The starting design was a 91-residue, largely helical minibinder, and it had no reliably predicted position on its target, an ASCH domain-containing protein from Gammaproteobacteria. All structures and outcomes here were computed, and none was tested experimentally.

Target: MIKKARNNELTKGLVMFYQTLKFTGSNFDRIHKGKTTTIRLGCKCFDLDKPVRLLNEDTNEEVAAQIIEVRHVRFFRLGLLDAVADGFNSEEELRAELERVYQKEVEEADIVTVIRFKKIWIRDDE

Starting binder: SEESEEEAIEEIAKYLGKSVKQFRKMLKRLLKDPRFQALLKRKGVTVSQALRRFKAFLEDMAGVNFEGMSDEQIMLLFKQVLNNPKYAVNQ

Backbone model:
């Protein structure tokens, strides 16, 4: 029991993720409730050939995922469907969250990166 | 009218804040990459069409400063743009 638990902790340290997406706890919880995108201020780049770690900053819970699409658009191009995919009920809620996270006003012409991901199941017996 | 490959390369380099030589080097590396070759085949696009899509993206991003991006980041960005259906059109 004790030896296996310590070995599992060392094995966790050997899982190689080349990319990480960090989330607040509330945003991470939305991933379990249908959130399929994350929207980031700026023009971010990712390697679509490699997995990404979705990390709950508050609990250190991790989910392995594949980034399946990355879009760069000006904020005013986002609509209700983009906000819903990001886990919000309106574009106004999305803007408010972005402004809170980045501690500045989000302008209509600001570039955002819309990252769509799909969770990967890791088998328990591995 | 259809833009020549050389004209697209020159304009892309300008938008990126890089020399034409720097961008040609990046392009040469991409064209040797089997994963990039597979991407072009999967999307059914020529190198010239891919370059026009990247140029269209950079035009939409007017005002963004790309000078701080590494060659590796720019090459990733190019791949991301090819996967974006907004820039898939020669319609």
């Amino acid at each position: 029991m004790i030896k296996k638990a310590r070995n599992n902790e060392l094995t966790k340290g050997l899982v190689m993720f080349y990319q990480t997406l960090k989330f607040t706890g509330s945003n991470f919880d939305r991933i379990h409730k249908g959130k399929t995108t994350t929207i980031r201020l700026g023009c971010k780049c990712f390697d679509l050939d490699k997995p990404v770690r979705l990390l709950n900053e508050d609990t250190n819970e991790e989910v392995a995922a594949q980034i399946i699409e990355v879009r760069h658009v000006r904020f005013f191009r986002l609509g209700l469907l983009d906000a819903v995919a990001d886990g919000f009920n309106s574009e106004e809620e999305l803007r408010a969250e972005l402004e809170r996270v980045y501690q500045k006003e989000v302008e209509e012409a600001d570039i955002v990166t819309v990252i769509r991901f799909k969770k990967i199941w890791i088998r328990d017996d591995e | 009218s259809e833009e020549s490959e050389e004209e697209a390369i020159e304009e892309i380099a300008k938008y990126l804040g890089k020399s034409v030589k720097q961008f040609r080097k990046m392009l040469k590396r991409l064209l040797k990459d089997p994963r990039f070759q597979a991407l072009l085949k999967r999307k059914g696009v020529t190198v010239s069409q891919a370059l026009r899509r990247f140029k269209a993206f950079l035009e939409d991003m007017a005002g963004v400063n790309f000078e701080g991006m590494s060659d590796e980041q720019i090459m990733l960005l190019f791949k991301q743009v090819l996967n974006n259906p907004k820039y898939a059109v020669n319609q």

Each mutant was compared with the parent, the best design up to that point.

## Mutant 1: Arg35

Tyrosine in place of Arg35, in the binder's third helix, was predicted to be neutral. Neither the charged nor the aromatic side chain gave a settled pose, and the parent was kept.

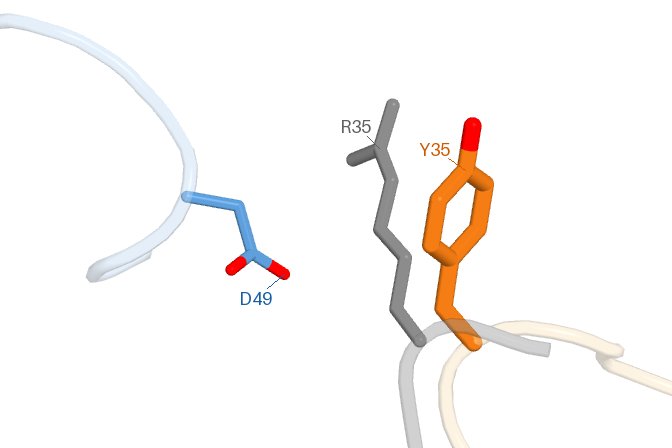
Tyrosine in place of Arg35 near target Asp49, with the old side chain gray, the new one orange and the target blue. The close-ups each come from a single predicted structure, whose polar contacts are dashed; the description keeps to bonds found in a majority of the models.

## Mutant 2: Gln80

Methionine in place of Gln80, in the fifth helix, came out behind in the prediction. Placement remained uncertain, so no contact could explain the decline.

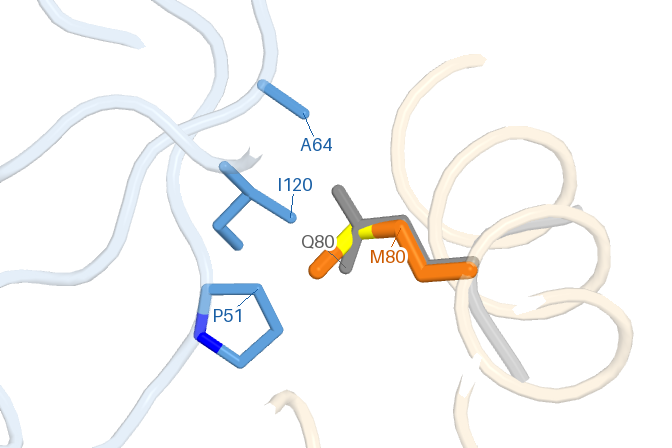
Methionine in place of Gln80 with target Pro51, Ala64 and Ile120, the old binder overlaid on the new pose.

## Mutant 3: Gln80

Asparagine in place of Gln80 was predicted to be beneficial. The binder now had a defined pose, with Asn80 hydrogen bonding to the backbone of target Phe46 and resting against Val70. Shortening the side chain by one carbon probably put the amide at a suitable distance from that backbone. This mutant became the parent.

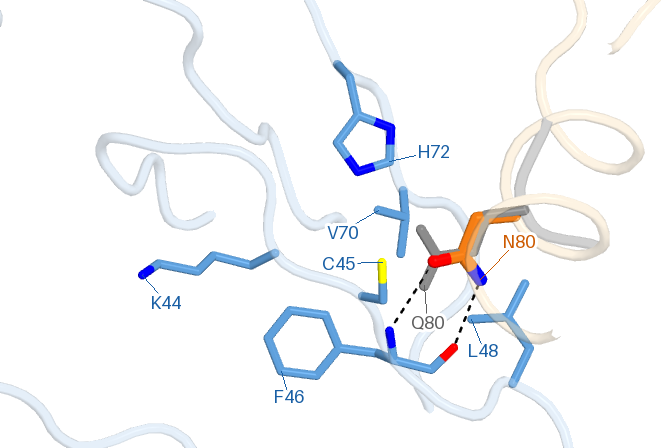
Asparagine in place of Gln80 among target residues including Phe46 and Val70.

## Mutant 4: Lys86

With glutamine in place of loop residue Lys86, the design was expected to be a stronger binder. Lysine had made no consistent contact, and glutamine only grazed target His72 and Val73. Removing a positive charge near target Arg71 may have helped. Gln86 was carried forward.

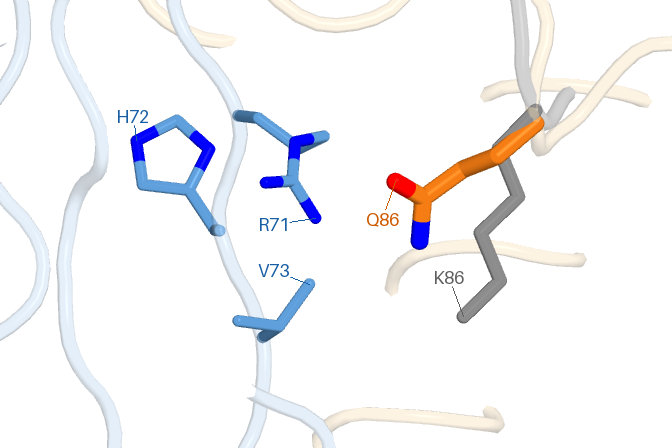
Glutamine in place of Lys86 beside target Arg71, His72 and Val73.

## Mutant 5: Asn80

Aspartate in place of Asn80 was predicted to be strongly deleterious. The defined pose disappeared, and with it the contacts to target Phe46 and Val70. Aspartate matches asparagine in size but lacks its hydrogen bond donor, which suggested that the site needed a neutral amide.

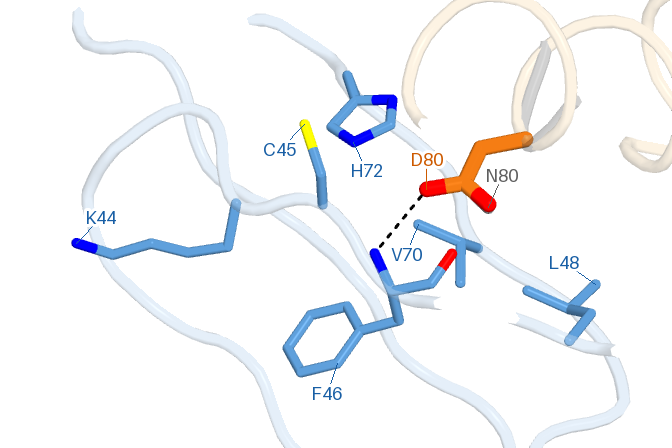
Aspartate in place of Asn80, shown with target Phe46, Val70 and their neighbors.

## Mutant 6: Gln73

Lysine in place of Gln73, in the fifth helix, came out level in the prediction. Both side chains only brushed target Cys45. Binder Met69 gained packing against that cysteine, to no evident advantage, and Gln73 stayed.

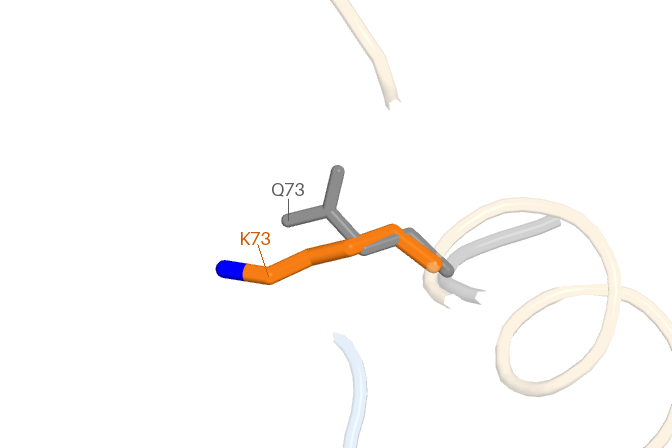
Lysine in place of Gln73, with no target residue near enough to draw.

## Mutant 7: Arg35 and Asn84

Phenylalanine in place of Arg35, together with aspartate in place of Asn84, came out far ahead in the prediction. Position 35 gave up a salt bridge to target Asp49 but still lay against it, and the ring added hydrophobic contact with Leu48.

In the loop after the fifth helix, Asp84 leaned on target Arg71 as asparagine had, now with a complementary charge, though also close to the negative Glu69. Binder Asn83 gained a hydrogen bond to the backbone of target Ile68. This mutant could not apportion the credit, and both substitutions entered the parent.

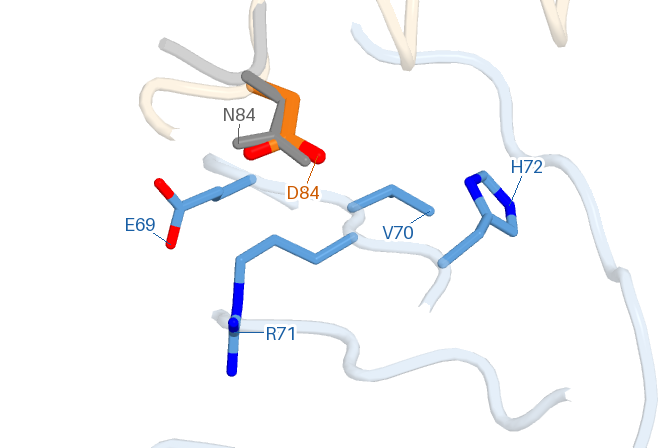
Aspartate in place of Asn84 beside target Glu69 through His72.

## Mutant 8: Phe35 and Asp60

Asparagine in place of Phe35, with serine in place of Asp60, was expected to hurt. Asn35 hydrogen bonded to target Asp49 but no longer reached Leu48. Position 60, in the fourth helix, kept its backbone hydrogen bond to target Arg74. Lost hydrophobic packing was a plausible cause, but so was removing a negative charge near that arginine.

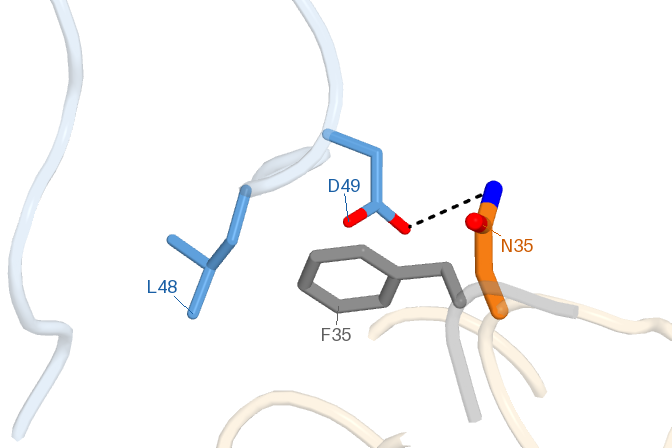
Asparagine in place of Phe35 next to target Leu48 and Asp49.

## Mutant 9: Asp84

Asparagine in place of Asp84, a reversion, fell far behind in the prediction. Packing on target Arg71 faded to light contact along Glu69 to His72. Binder Phe35 also lost target Leu48, and binder Gln73 lost Cys45. This isolated Asp84 as important in this parent, perhaps because attraction to Arg71 outweighed repulsion from Glu69 and steadied the whole interface.

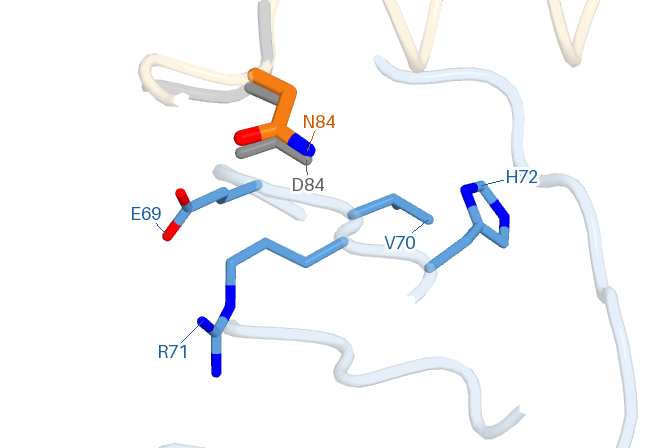
Asparagine in place of Asp84 alongside target Glu69, Val70, Arg71 and His72.

## Mutant 10: Phe66

Tyrosine in place of loop residue Phe66 was predicted to be deleterious. Either ring only skimmed target Cys43, so the contacts did not explain the cost of the added hydroxyl.

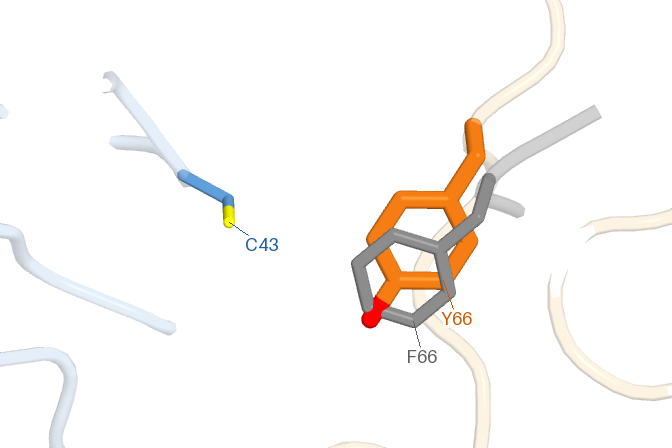
Tyrosine in place of Phe66 near target Cys43.

## Mutant 11: Leu76

Valine in place of Leu76, in the fifth helix, was predicted to make little difference. The smaller side chain held target Cys45 and Phe46 but fell short of Asp47. Binder Asn80 picked up contact with Cys45, possibly compensating. Leucine was retained.

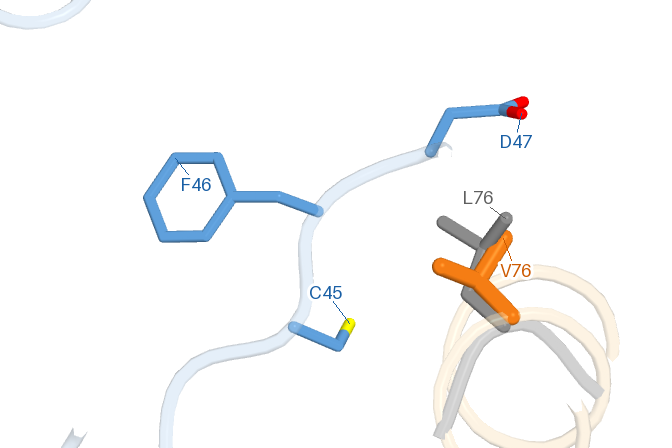
Valine in place of Leu76 against target Cys45, Phe46 and Asp47.

## Mutant 12: Arg42

Lysine in place of Arg42, in the third helix, was expected neither to help nor to hurt. The charge was conserved, and neither residue touched the target consistently. The parent stood.

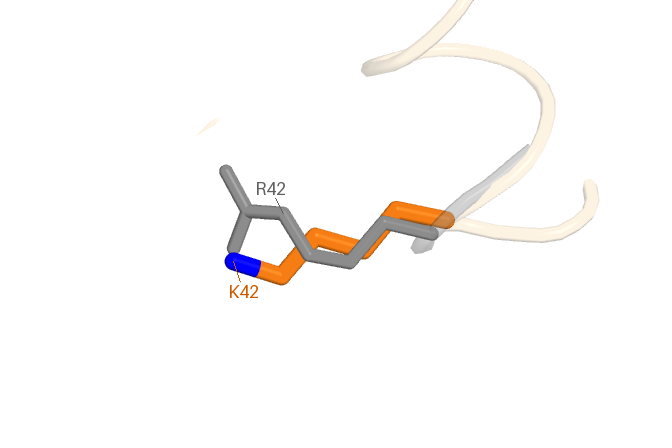
Lysine in place of Arg42, with no target residue within drawing range.

## Mutant 13: Gln73

With methionine in place of Gln73, the design was expected to be a weaker binder. Both packed against target Cys45, leaving the decline unexplained by contacts. Since lysine had been tolerated in an earlier parent, this position may have preferred a polar tip.

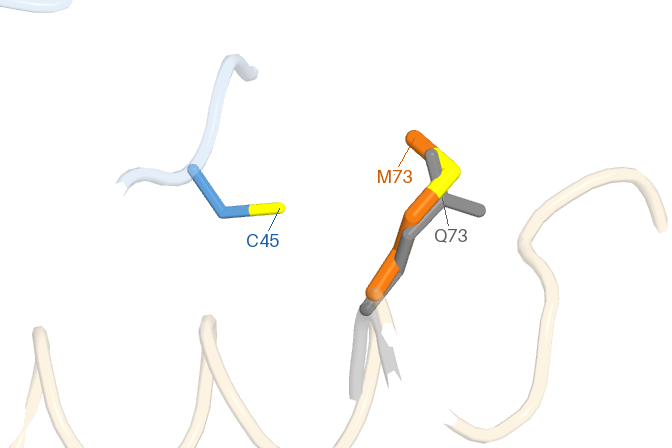
Methionine in place of Gln73 beside target Cys45.

## Mutant 14: Met69 and Gln73

Tryptophan in place of loop residue Met69, plus lysine in place of Gln73, was predicted to be highly deleterious. Methionine had grazed target Cys45, whereas tryptophan lay against Cys43. Position 73 kept Cys45, but binder Phe35 lost target Leu48 and binder Asn83 lost its bond to Ile68. The bulky ring may have shifted the binder, although lysine had not been tested alone in this parent.

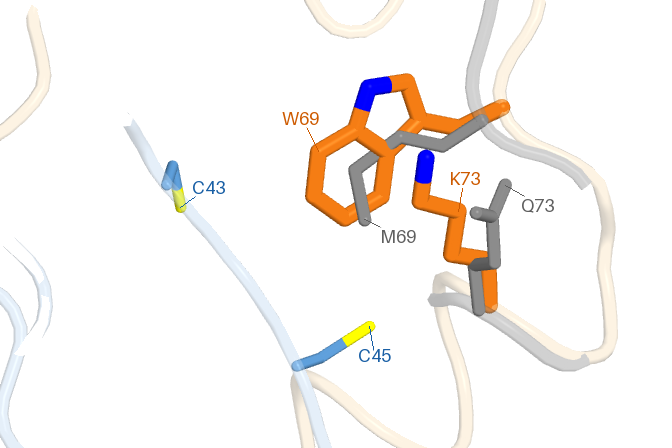
Tryptophan in place of Met69 and lysine in place of Gln73, with target Cys43 and Cys45.

## Mutant 15: Asn83 and Tyr87

Leucine in place of Asn83 and phenylalanine in place of Tyr87 together came out far behind in the prediction. At the end of the fifth helix, Leu83 still met target Leu48, but its side chain could not hydrogen bond to the Ile68 backbone. Loop position 87 lost its faint contact with target His72. Binder Met61 also left His72, and binder Asp84 moved away from Glu69. Both substitutions removed polar groups, and either could have been responsible.

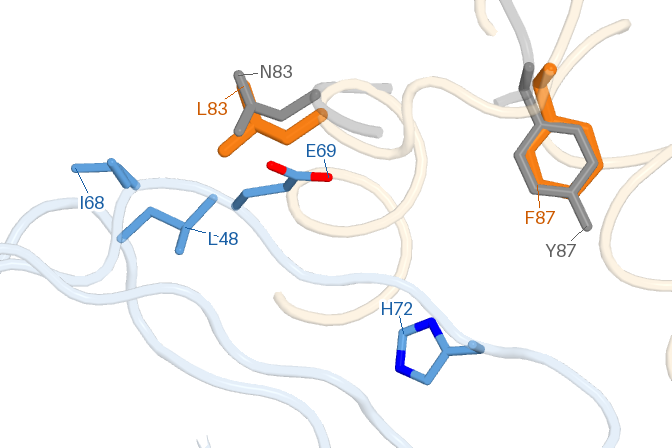
Leucine in place of Asn83 and phenylalanine in place of Tyr87, with target Leu48, Ile68, Glu69 and His72.

## Mutant 16: Met69 and Leu76

Tryptophan in place of Met69, combined with valine in place of Leu76, was expected to hurt badly. The binder adopted a different pose: both positions left the region around target Cys45, Trp69 for target Leu81, Val84 and Ala85, and Val76 for target Asn89. Valine alone had been neutral, which pointed to tryptophan or its pairing with valine.

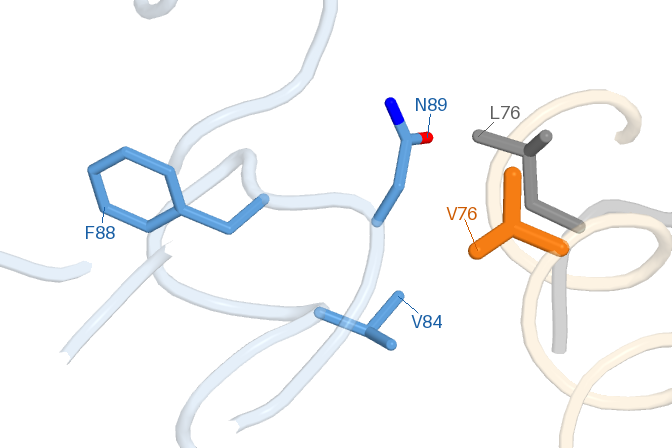
Valine in place of Leu76 with target Val84, Phe88 and Asn89, the old binder overlaid on the new pose.

## Mutant 17: Asn80

Tryptophan in place of Asn80 gave a design expected to be a much weaker binder. No dependable pose remained. The large ring probably could not fit where asparagine had bonded to target Phe46 and nestled against Val70.

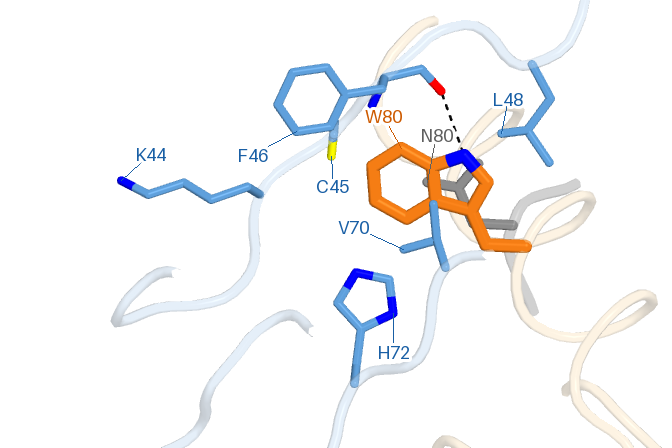
Tryptophan in place of Asn80 amid target residues including Phe46 and Val70.

## What the predictions favored

The best design was mutant 7, carrying Phe35, Asn80, Asp84 and Gln86. It came out far ahead of the start, with a confidently predicted interface.

Final binder: SEESEEEAIEEIAKYLGKSVKQFRKMLKRLLKDPFFQALLKRKGVTVSQALRRFKAFLEDMAGVNFEGMSDEQIMLLFKNVLNDPQYAVNQ

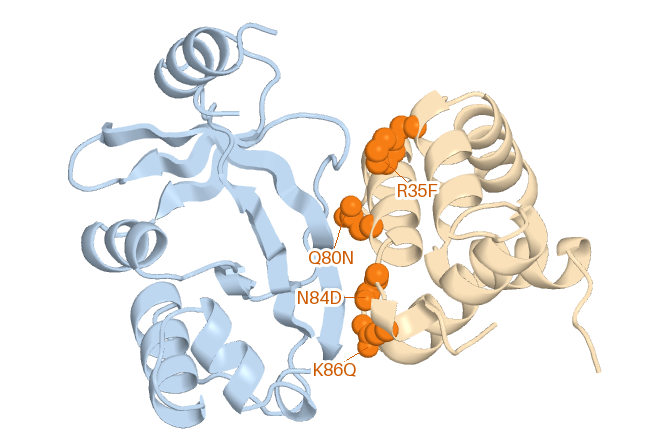
The final complex, with the target pale blue, the binder pale orange and the substituted side chains as orange spheres.

The predictions favored a binder spanning the target's Cys43 to Asp49 loop and its Ile68 to Arg74 strand. The clearest preferences were a short, neutral amide at binder position 80, bonding to the target's Phe46 backbone, and aspartate at 84 beside target Arg71. Glutamine was preferred to lysine at 86. Phe35 on target Leu48 and Asn83 at the Ile68 backbone were supported only by paired substitutions.

Hydrophobic binder residues supplied much of the remaining contact. Leu76, where valine also served, and Leu77 covered target Cys45, while Phe57, Met61 and Leu77 met His72, Met61 and Val64 met Ile111, and Pro85 met Glu69. The backbones of binder Asp60 and Ala62 bonded to target Arg74. Most of these positions were never varied.

The predictions argued against a longer, bulkier or acidic residue at binder position 80, asparagine at 84, tyrosine at 66, methionine at 73 and, in both combinations tried, tryptophan at 69.